Designing a nanobody against primosomal replication protein N

Primosomal replication protein N from Thermithiobacillus presents a chemically mixed site, with valines, prolines and other nonpolar residues spread over strands, loops and a helix, and histidine, glutamine and glutamate among them. A binder has to cover the greasy patches while replacing the hydrogen bonds that nearby polar groups would otherwise make with water.

Target sequence: MPNAGLDTNLTHLGGIIAQVDPVRYTPAGKIVHGFVLEHRSVLLEAGLPRHSHCRIRVVAIDLAPEQLALIQPQTGVVVSGFLARERVGRENRLVLHAQAVRAAQGKSV

Starting nanobody (VHH): QVQLQESGGGLVQAGGSLRLSCAVSGISVSTAIMYWYRQAPGKQRELVAIIYPKGKIYYADSAKGRFTISRDNTKNTVYLQMDNLKPEDTAVYYCNAGEGSNNYWGQGTQVTVSS

This is the structural model for those sequences.
Amino acid sequence: MPNAGLDTNLTHLGGIIAQVDPVRYTPAGKIVHGFVLEHRSVLLEAGLPRHSHCRIRVVAIDLAPEQLALIQPQTGVVVSGFLARERVGRENRLVLHAQAVRAAQGKSV
Amino acid sequence: QVQLQESGGGLVQAGGSLRLSCAVSGISVSTAIMYWYRQAPGKQRELVAIIYPKGKIYYADSAKGRFTISRDNTKNTVYLQMDNLKPEDTAVYYCNAGEGSNNYWGQGTQVTVSS
């Protein structure tokens, strides 16, 4: 059955890894990487340039070996995945759950 | 101060073995993700092996079956045992760790495999 679009949750975000967390593990023993992705760009909004700057926490589980080398501070990546809420203490925050991580070139301007 | 210092490189005949060491201070090899990379002349730096805090290990395809990463938590040292060496393994080998916002590299150790 095709969905009606309500099940769509896909984000592609490029940026620089600003910091990496200590690894965590699922109950099944899979490795969980957490990091902060910092995005900076100039994008068109209603035909006008707009500076876009954000920092988002990314969670990636069980990455392939070639992707593992990318999860280091100051590495440029593009993350593809879905947004979900995570409770951290008393706060709720949006987290990008990575389905893919690939290398990117260039630096934020 | 975090320091990573590689040793154990050298010249070896094809088919031979070398054991590299990475002595670490300032962070613990038991809680950090530790990496070995290599860079051959004219090539980009490439991943060789990874060891995780709980001992999970990954190898690049070029290293699988010939190289073994390990660590000694009491000496705070990571090792790379390289067996059945080939001329294409000739490179500078680097130890690496990332923690927080910092990315730490050793100075590298040269491995040269002659035919």

All structures and binding changes here are predictions of a computational model, not experimental observations. Residues are numbered sequentially along each chain, not by an antibody scheme.

At the start, the nanobody's CDR2 lies against target V23, Y25, I31, H33 and L68. CDR3 reaches target V20, Q72 and P73, while CDR1 and the framework add contacts with V23, A69 and Q72. Every substitution is in the nanobody and is made on the running best, initially the starting design.

Trial 1. Y58T in CDR2 scores below the starting design. The tyrosine rests against target L68, whereas the threonine variant has no reliable modelled pose. A short, partly polar side chain probably offers too little to this nonpolar part of the helix.

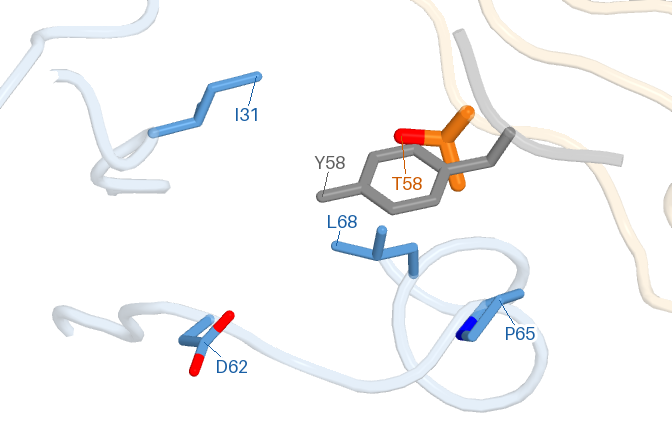
Y58T near target I31, D62, P65 and L68, with the old side chain in gray, the new one in orange and target residues in blue. The close-ups each come from a single predicted structure, whose polar contacts are dashed; the text goes by what most predictions agree on, which may be fewer bonds.

Trial 2. G100L in CDR3 is predicted to bind more weakly. The glycine makes a backbone-to-backbone hydrogen bond with target V20, and with leucine the model cannot place the nanobody with confidence. The loop may need glycine's conformational freedom, or lack room for a side chain here.

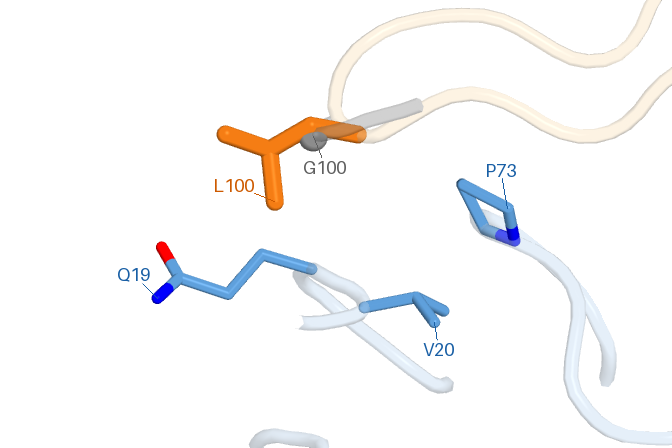
G100L with target Q19, V20 and P73.

Trial 3. With N96T in CDR3, the modelled interaction gets weaker. The asparagine amide hydrogen-bonds to target Q72, and the variant's pose is uncertain. Threonine can also form hydrogen bonds, but its hydroxyl sits closer to the backbone and may fall short of the glutamine.

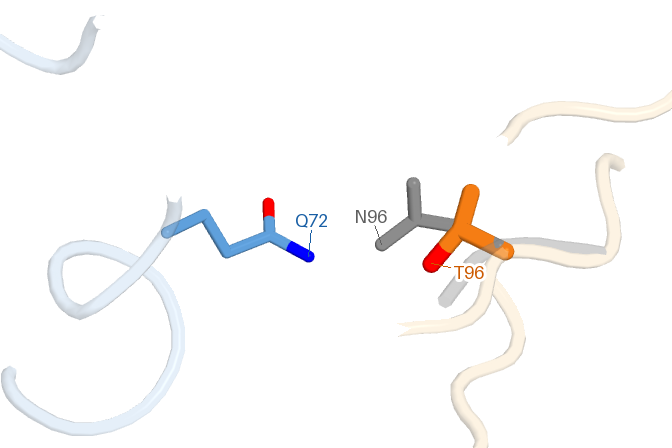
N96T, overlaid on the earlier design's pose, with target Q72.

Trial 4. G98W in CDR3 underperforms in silico. The glycine only grazes target Q72 and P73, and tryptophan yields no dependable pose. Its large, rigid indole may be more than the space beside this target loop can take.

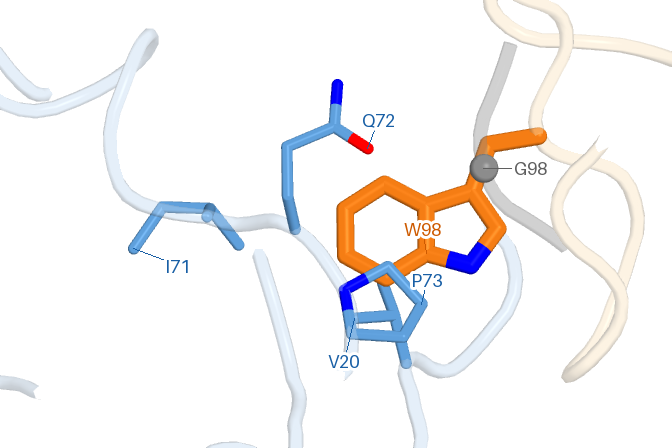
G98W with target V20, I71, Q72 and P73.

Trial 5. P53I in CDR2 is expected to reduce affinity. The proline sits against target V23, and the isoleucine variant does not settle into a clear position. Both residues are nonpolar, so the loss may come from removing the ring that restrains the loop's backbone.

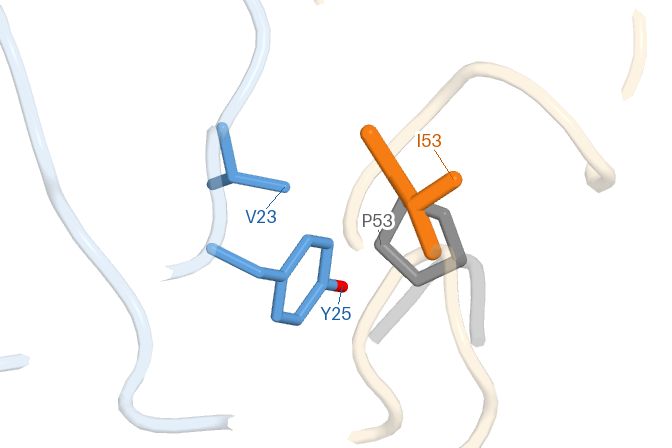
P53I, overlaid on the earlier design's pose, with target V23 and Y25.

Trial 6. K54R in CDR2 and G98E in CDR3 together score below the running best. Beforehand, K54 lies against target Y25 and G98 skims Q72 and P73; afterwards the binding geometry is unclear. The first substitution keeps a positive charge and the second introduces a negative one, but this trial alone cannot separate their effects.

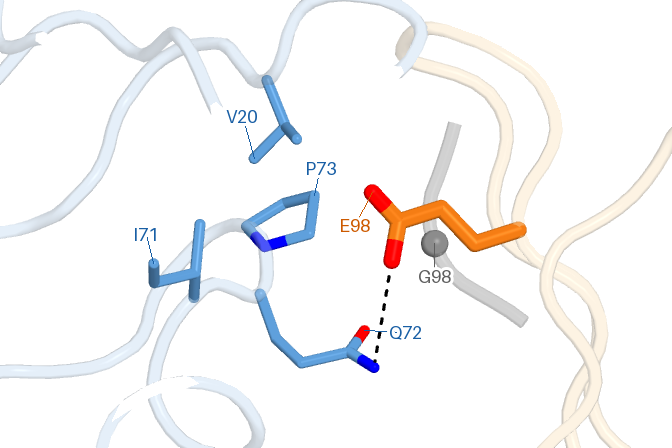
G98E with target V20, I71, Q72 and P73.

Trial 7. Y35N in CDR1, combined with Y52F in CDR2, is predicted to bind more weakly. Y35 leans on target Q72, while Y52 contacts V23, I31, H33 and L68 and hydrogen-bonds to H33. The variant has no trustworthy pose. Asparagine gives up a ring and phenylalanine gives up a hydroxyl, and either loss could be responsible.

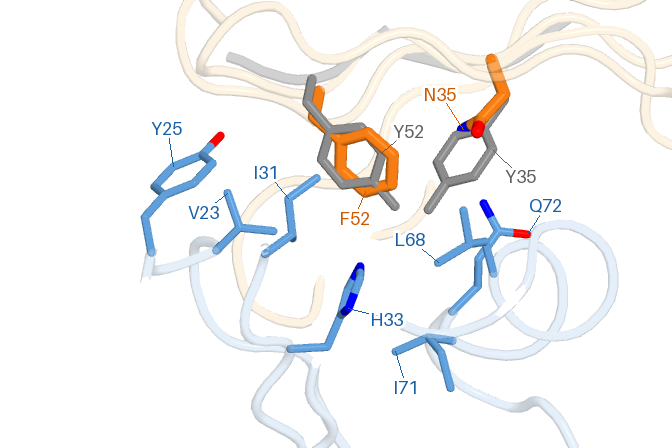
Y52F and Y35N, overlaid on the earlier design's pose, with target residues including V23, I31, H33, L68 and Q72.

Trial 8. K54R alone outperforms the starting design in silico and becomes the running best. Arginine keeps lysine's contact with target Y25, although nanobody I33 loses its packing against target V23. The flat, charged guanidinium group may suit an aromatic ring better than lysine's amine does. The result also points to G98E as the likely liability in trial 6.

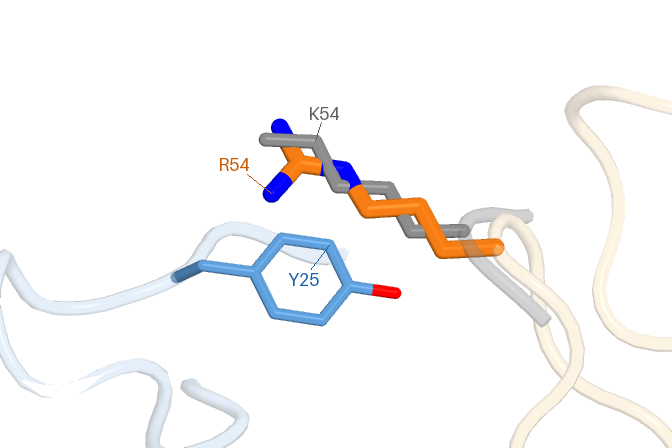
K54R with target Y25.

Trial 9. N96T, now on the design carrying R54, is predicted to bind far more weakly. Again the asparagine that hydrogen-bonds to target Q72 is removed, and again the pose becomes unreliable. A loss in both backgrounds suggests that the amide's reach and geometry matter.

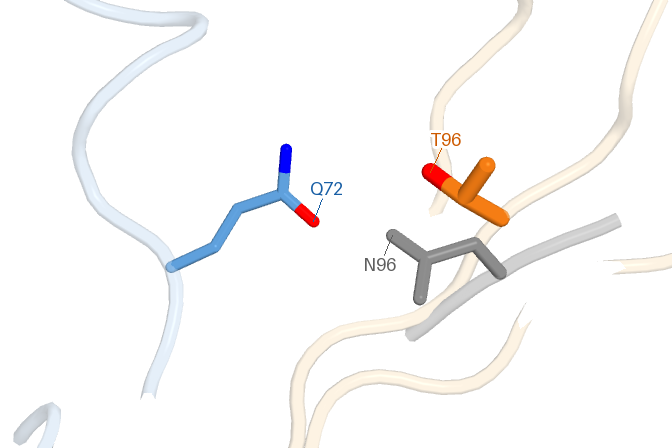
N96T with target Q72.

Trial 10. I33L in CDR1 scores below the running best. Isoleucine and leucine alike only brush target V23 and H33, so the contacts do not explain the difference.

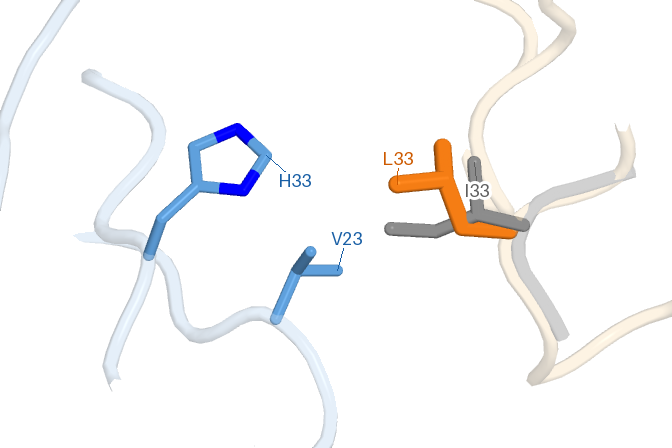
I33L with target V23 and H33.

Trial 11. With Y52D and Y58K in CDR2, the modelled interaction gets much weaker. Y52 covers target V23, I31 and H33, with a hydrogen bond to the histidine, and Y58 covers P65 and L68. The variant cannot be positioned with any certainty. Both substitutions put a charge where a ring meets largely nonpolar surface, which is plausibly costly, though the share of each is unknown.

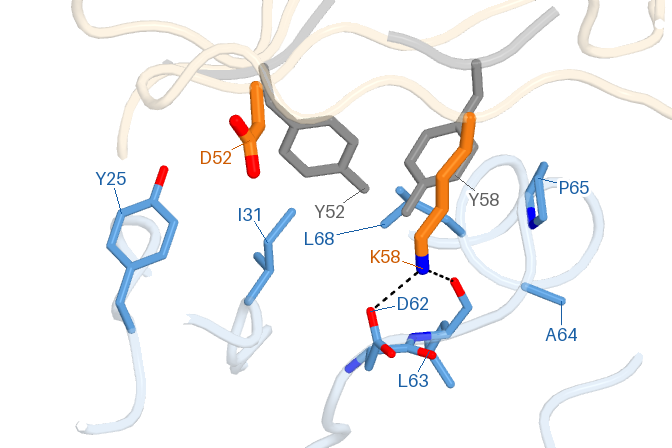
Y52D and Y58K with target residues including Y25, I31, D62, P65 and L68.

Trial 12. Y58L is expected to enhance affinity and joins R54 in the running best. Leucine keeps tyrosine's contact with target P65 but not the one with L68, and nanobody I33 regains its packing on target V23. Set beside the threonine of trial 1, this suggests that the position needs enough nonpolar bulk, and that it need not be aromatic.

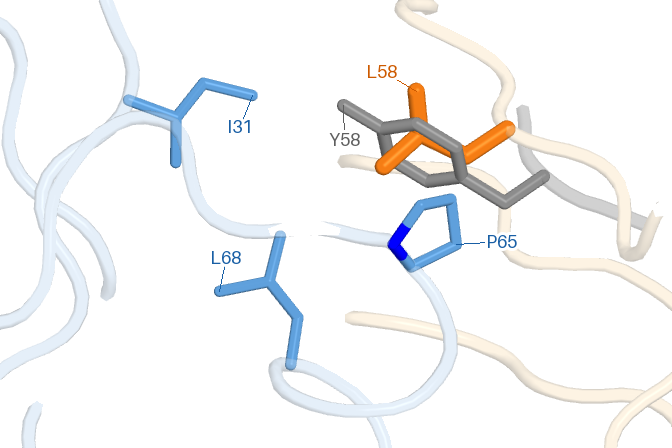
Y58L with target I31, P65 and L68.

Trial 13. Y52V in CDR2 with G100I in CDR3 scores far below the running best. Y52 supplies packing on target V23, I31 and H33 plus the hydrogen bond to H33, and G100 bonds to the backbone of V20. No convincing pose emerges for the variant. Valine is much shorter than tyrosine and has no hydroxyl, while isoleucine may constrain CDR3 as leucine seems to in trial 2; either or both could account for the drop.

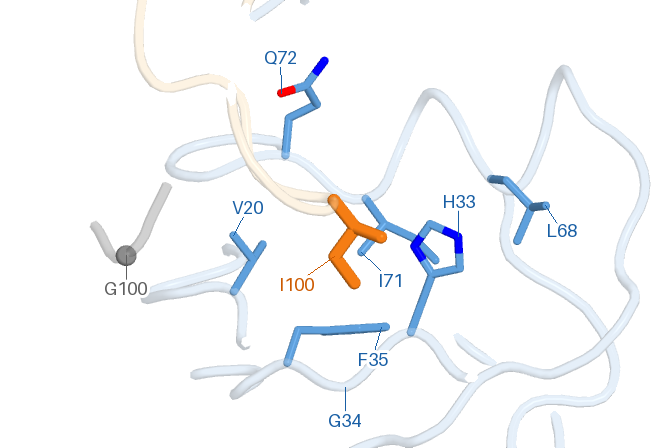
G100I, overlaid on the earlier design's pose, with target residues including V20, H33, I71 and Q72.

Trial 14. G98L and E99K in CDR3 are predicted to bind far more tightly, and both enter the running best. G98 makes only glancing contact with target V20, Q72 and P73, whereas L98 packs against Q72 and P73. E99 grazes target V20 and P73, and K99 has no lasting contact. Leucine may fill a space that suits neither bulky tryptophan nor charged glutamate, but neither substitution is tested alone, so the charge reversal may also contribute.

The surrounding contacts shift too. Nanobody S101 gains a hydrogen bond to the backbone of target V20, N103 gains one to target Q72, and Y37 gains packing on target A69. Lost are the packing of nanobody Y35 on target Q72 and the backbone hydrogen bonds from G100 to target V20 and from S101 to target Q74.

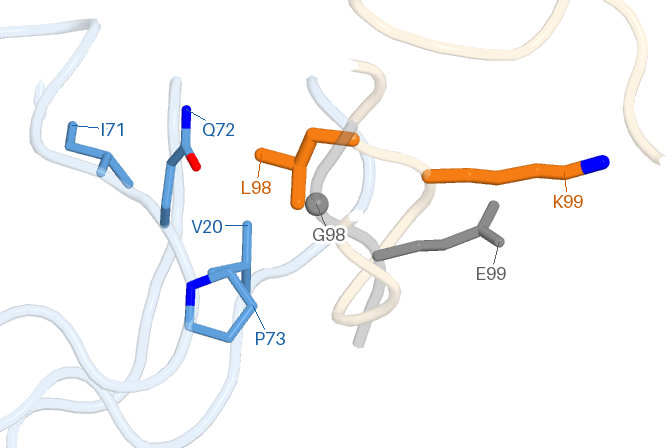
G98L and E99K with target V20, I71, Q72 and P73.

Trial 15. N102S in CDR3 leaves the predicted affinity essentially unchanged and is not carried forward. Neither asparagine nor serine makes sustained contact with the target, which fits a neutral exchange of small polar residues.

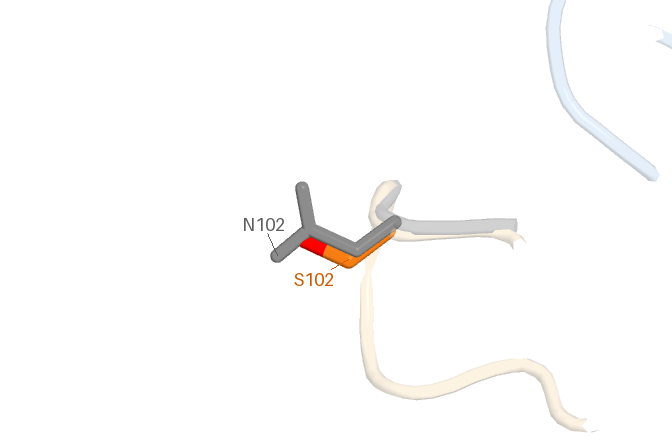
N102S, with no target residue near enough to be drawn.

Trial 16. I50F in CDR2 and N103S in CDR3 together outperform the running best in silico, and both are kept. I50 hardly reaches target P65, while F50 packs against it, a common pairing of aromatic and proline rings. S103 retains asparagine's hydrogen bond to target Q72 and its contact with P73. Elsewhere, nanobody S101 gains a backbone-to-backbone hydrogen bond with target V20, while I33 loses its packing on target V23 and Y37 its hydrogen bond to target Q72. The phenylalanine contact is a plausible source of the gain, but it is not isolated.

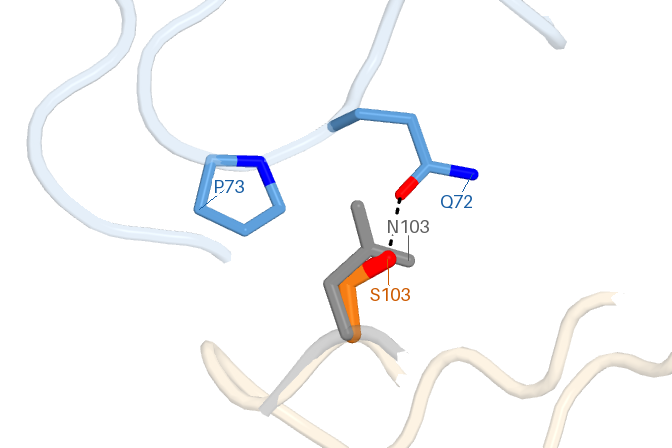
N103S with target Q72 and P73.

The best design overall carries I50F, K54R, Y58L, G98L, E99K and N103S. It is predicted to bind far more tightly than the starting nanobody, and its interface is modelled with confidence.

Final nanobody: QVQLQESGGGLVQAGGSLRLSCAVSGISVSTAIMYWYRQAPGKQRELVAFIYPRGKILYADSAKGRFTISRDNTKNTVYLQMDNLKPEDTAVYYCNALKGSNSYWGQGTQVTVSS

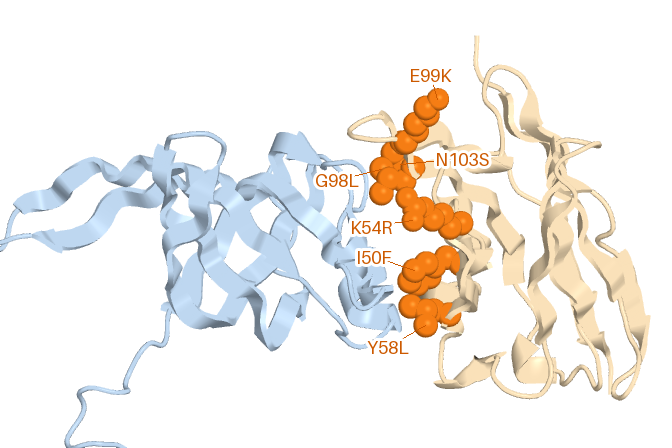
The final complex, with the target in pale blue, the nanobody in pale orange and the side chains that differ from the start as orange spheres.

Against the target's strands, the predictions favor tyrosine at nanobody position 52, covering V23, I31 and H33 and hydrogen-bonding to H33, although its replacements are tested only alongside other substitutions. They also favor proline at nanobody position 53, arginine at 54 beside target Y25, and isoleucine over leucine at 33. Along the helix, they favor substantial nonpolar side chains, with nanobody L47, F50 and L58 gathered on target P65, and Y35, Y37 and L47 meeting target A69. Nanobody D61 makes a backbone hydrogen bond to target E66 but also brings like charges close, a possible cost that remains untested.

At target Q72 and P73, the predictions favor a medium-sized aliphatic residue, L98 (introduced with K99), flanked by the hydrogen-bonding side chains of N96 and S103. Nanobody S101 pairs with the backbone of target V20, next to a glycine best retained at 100. The predictions disfavor threonine at nanobody position 58 or 96, tryptophan and probably glutamate at 98, bulky branched residues at 100, and charging positions 52 and 58 together.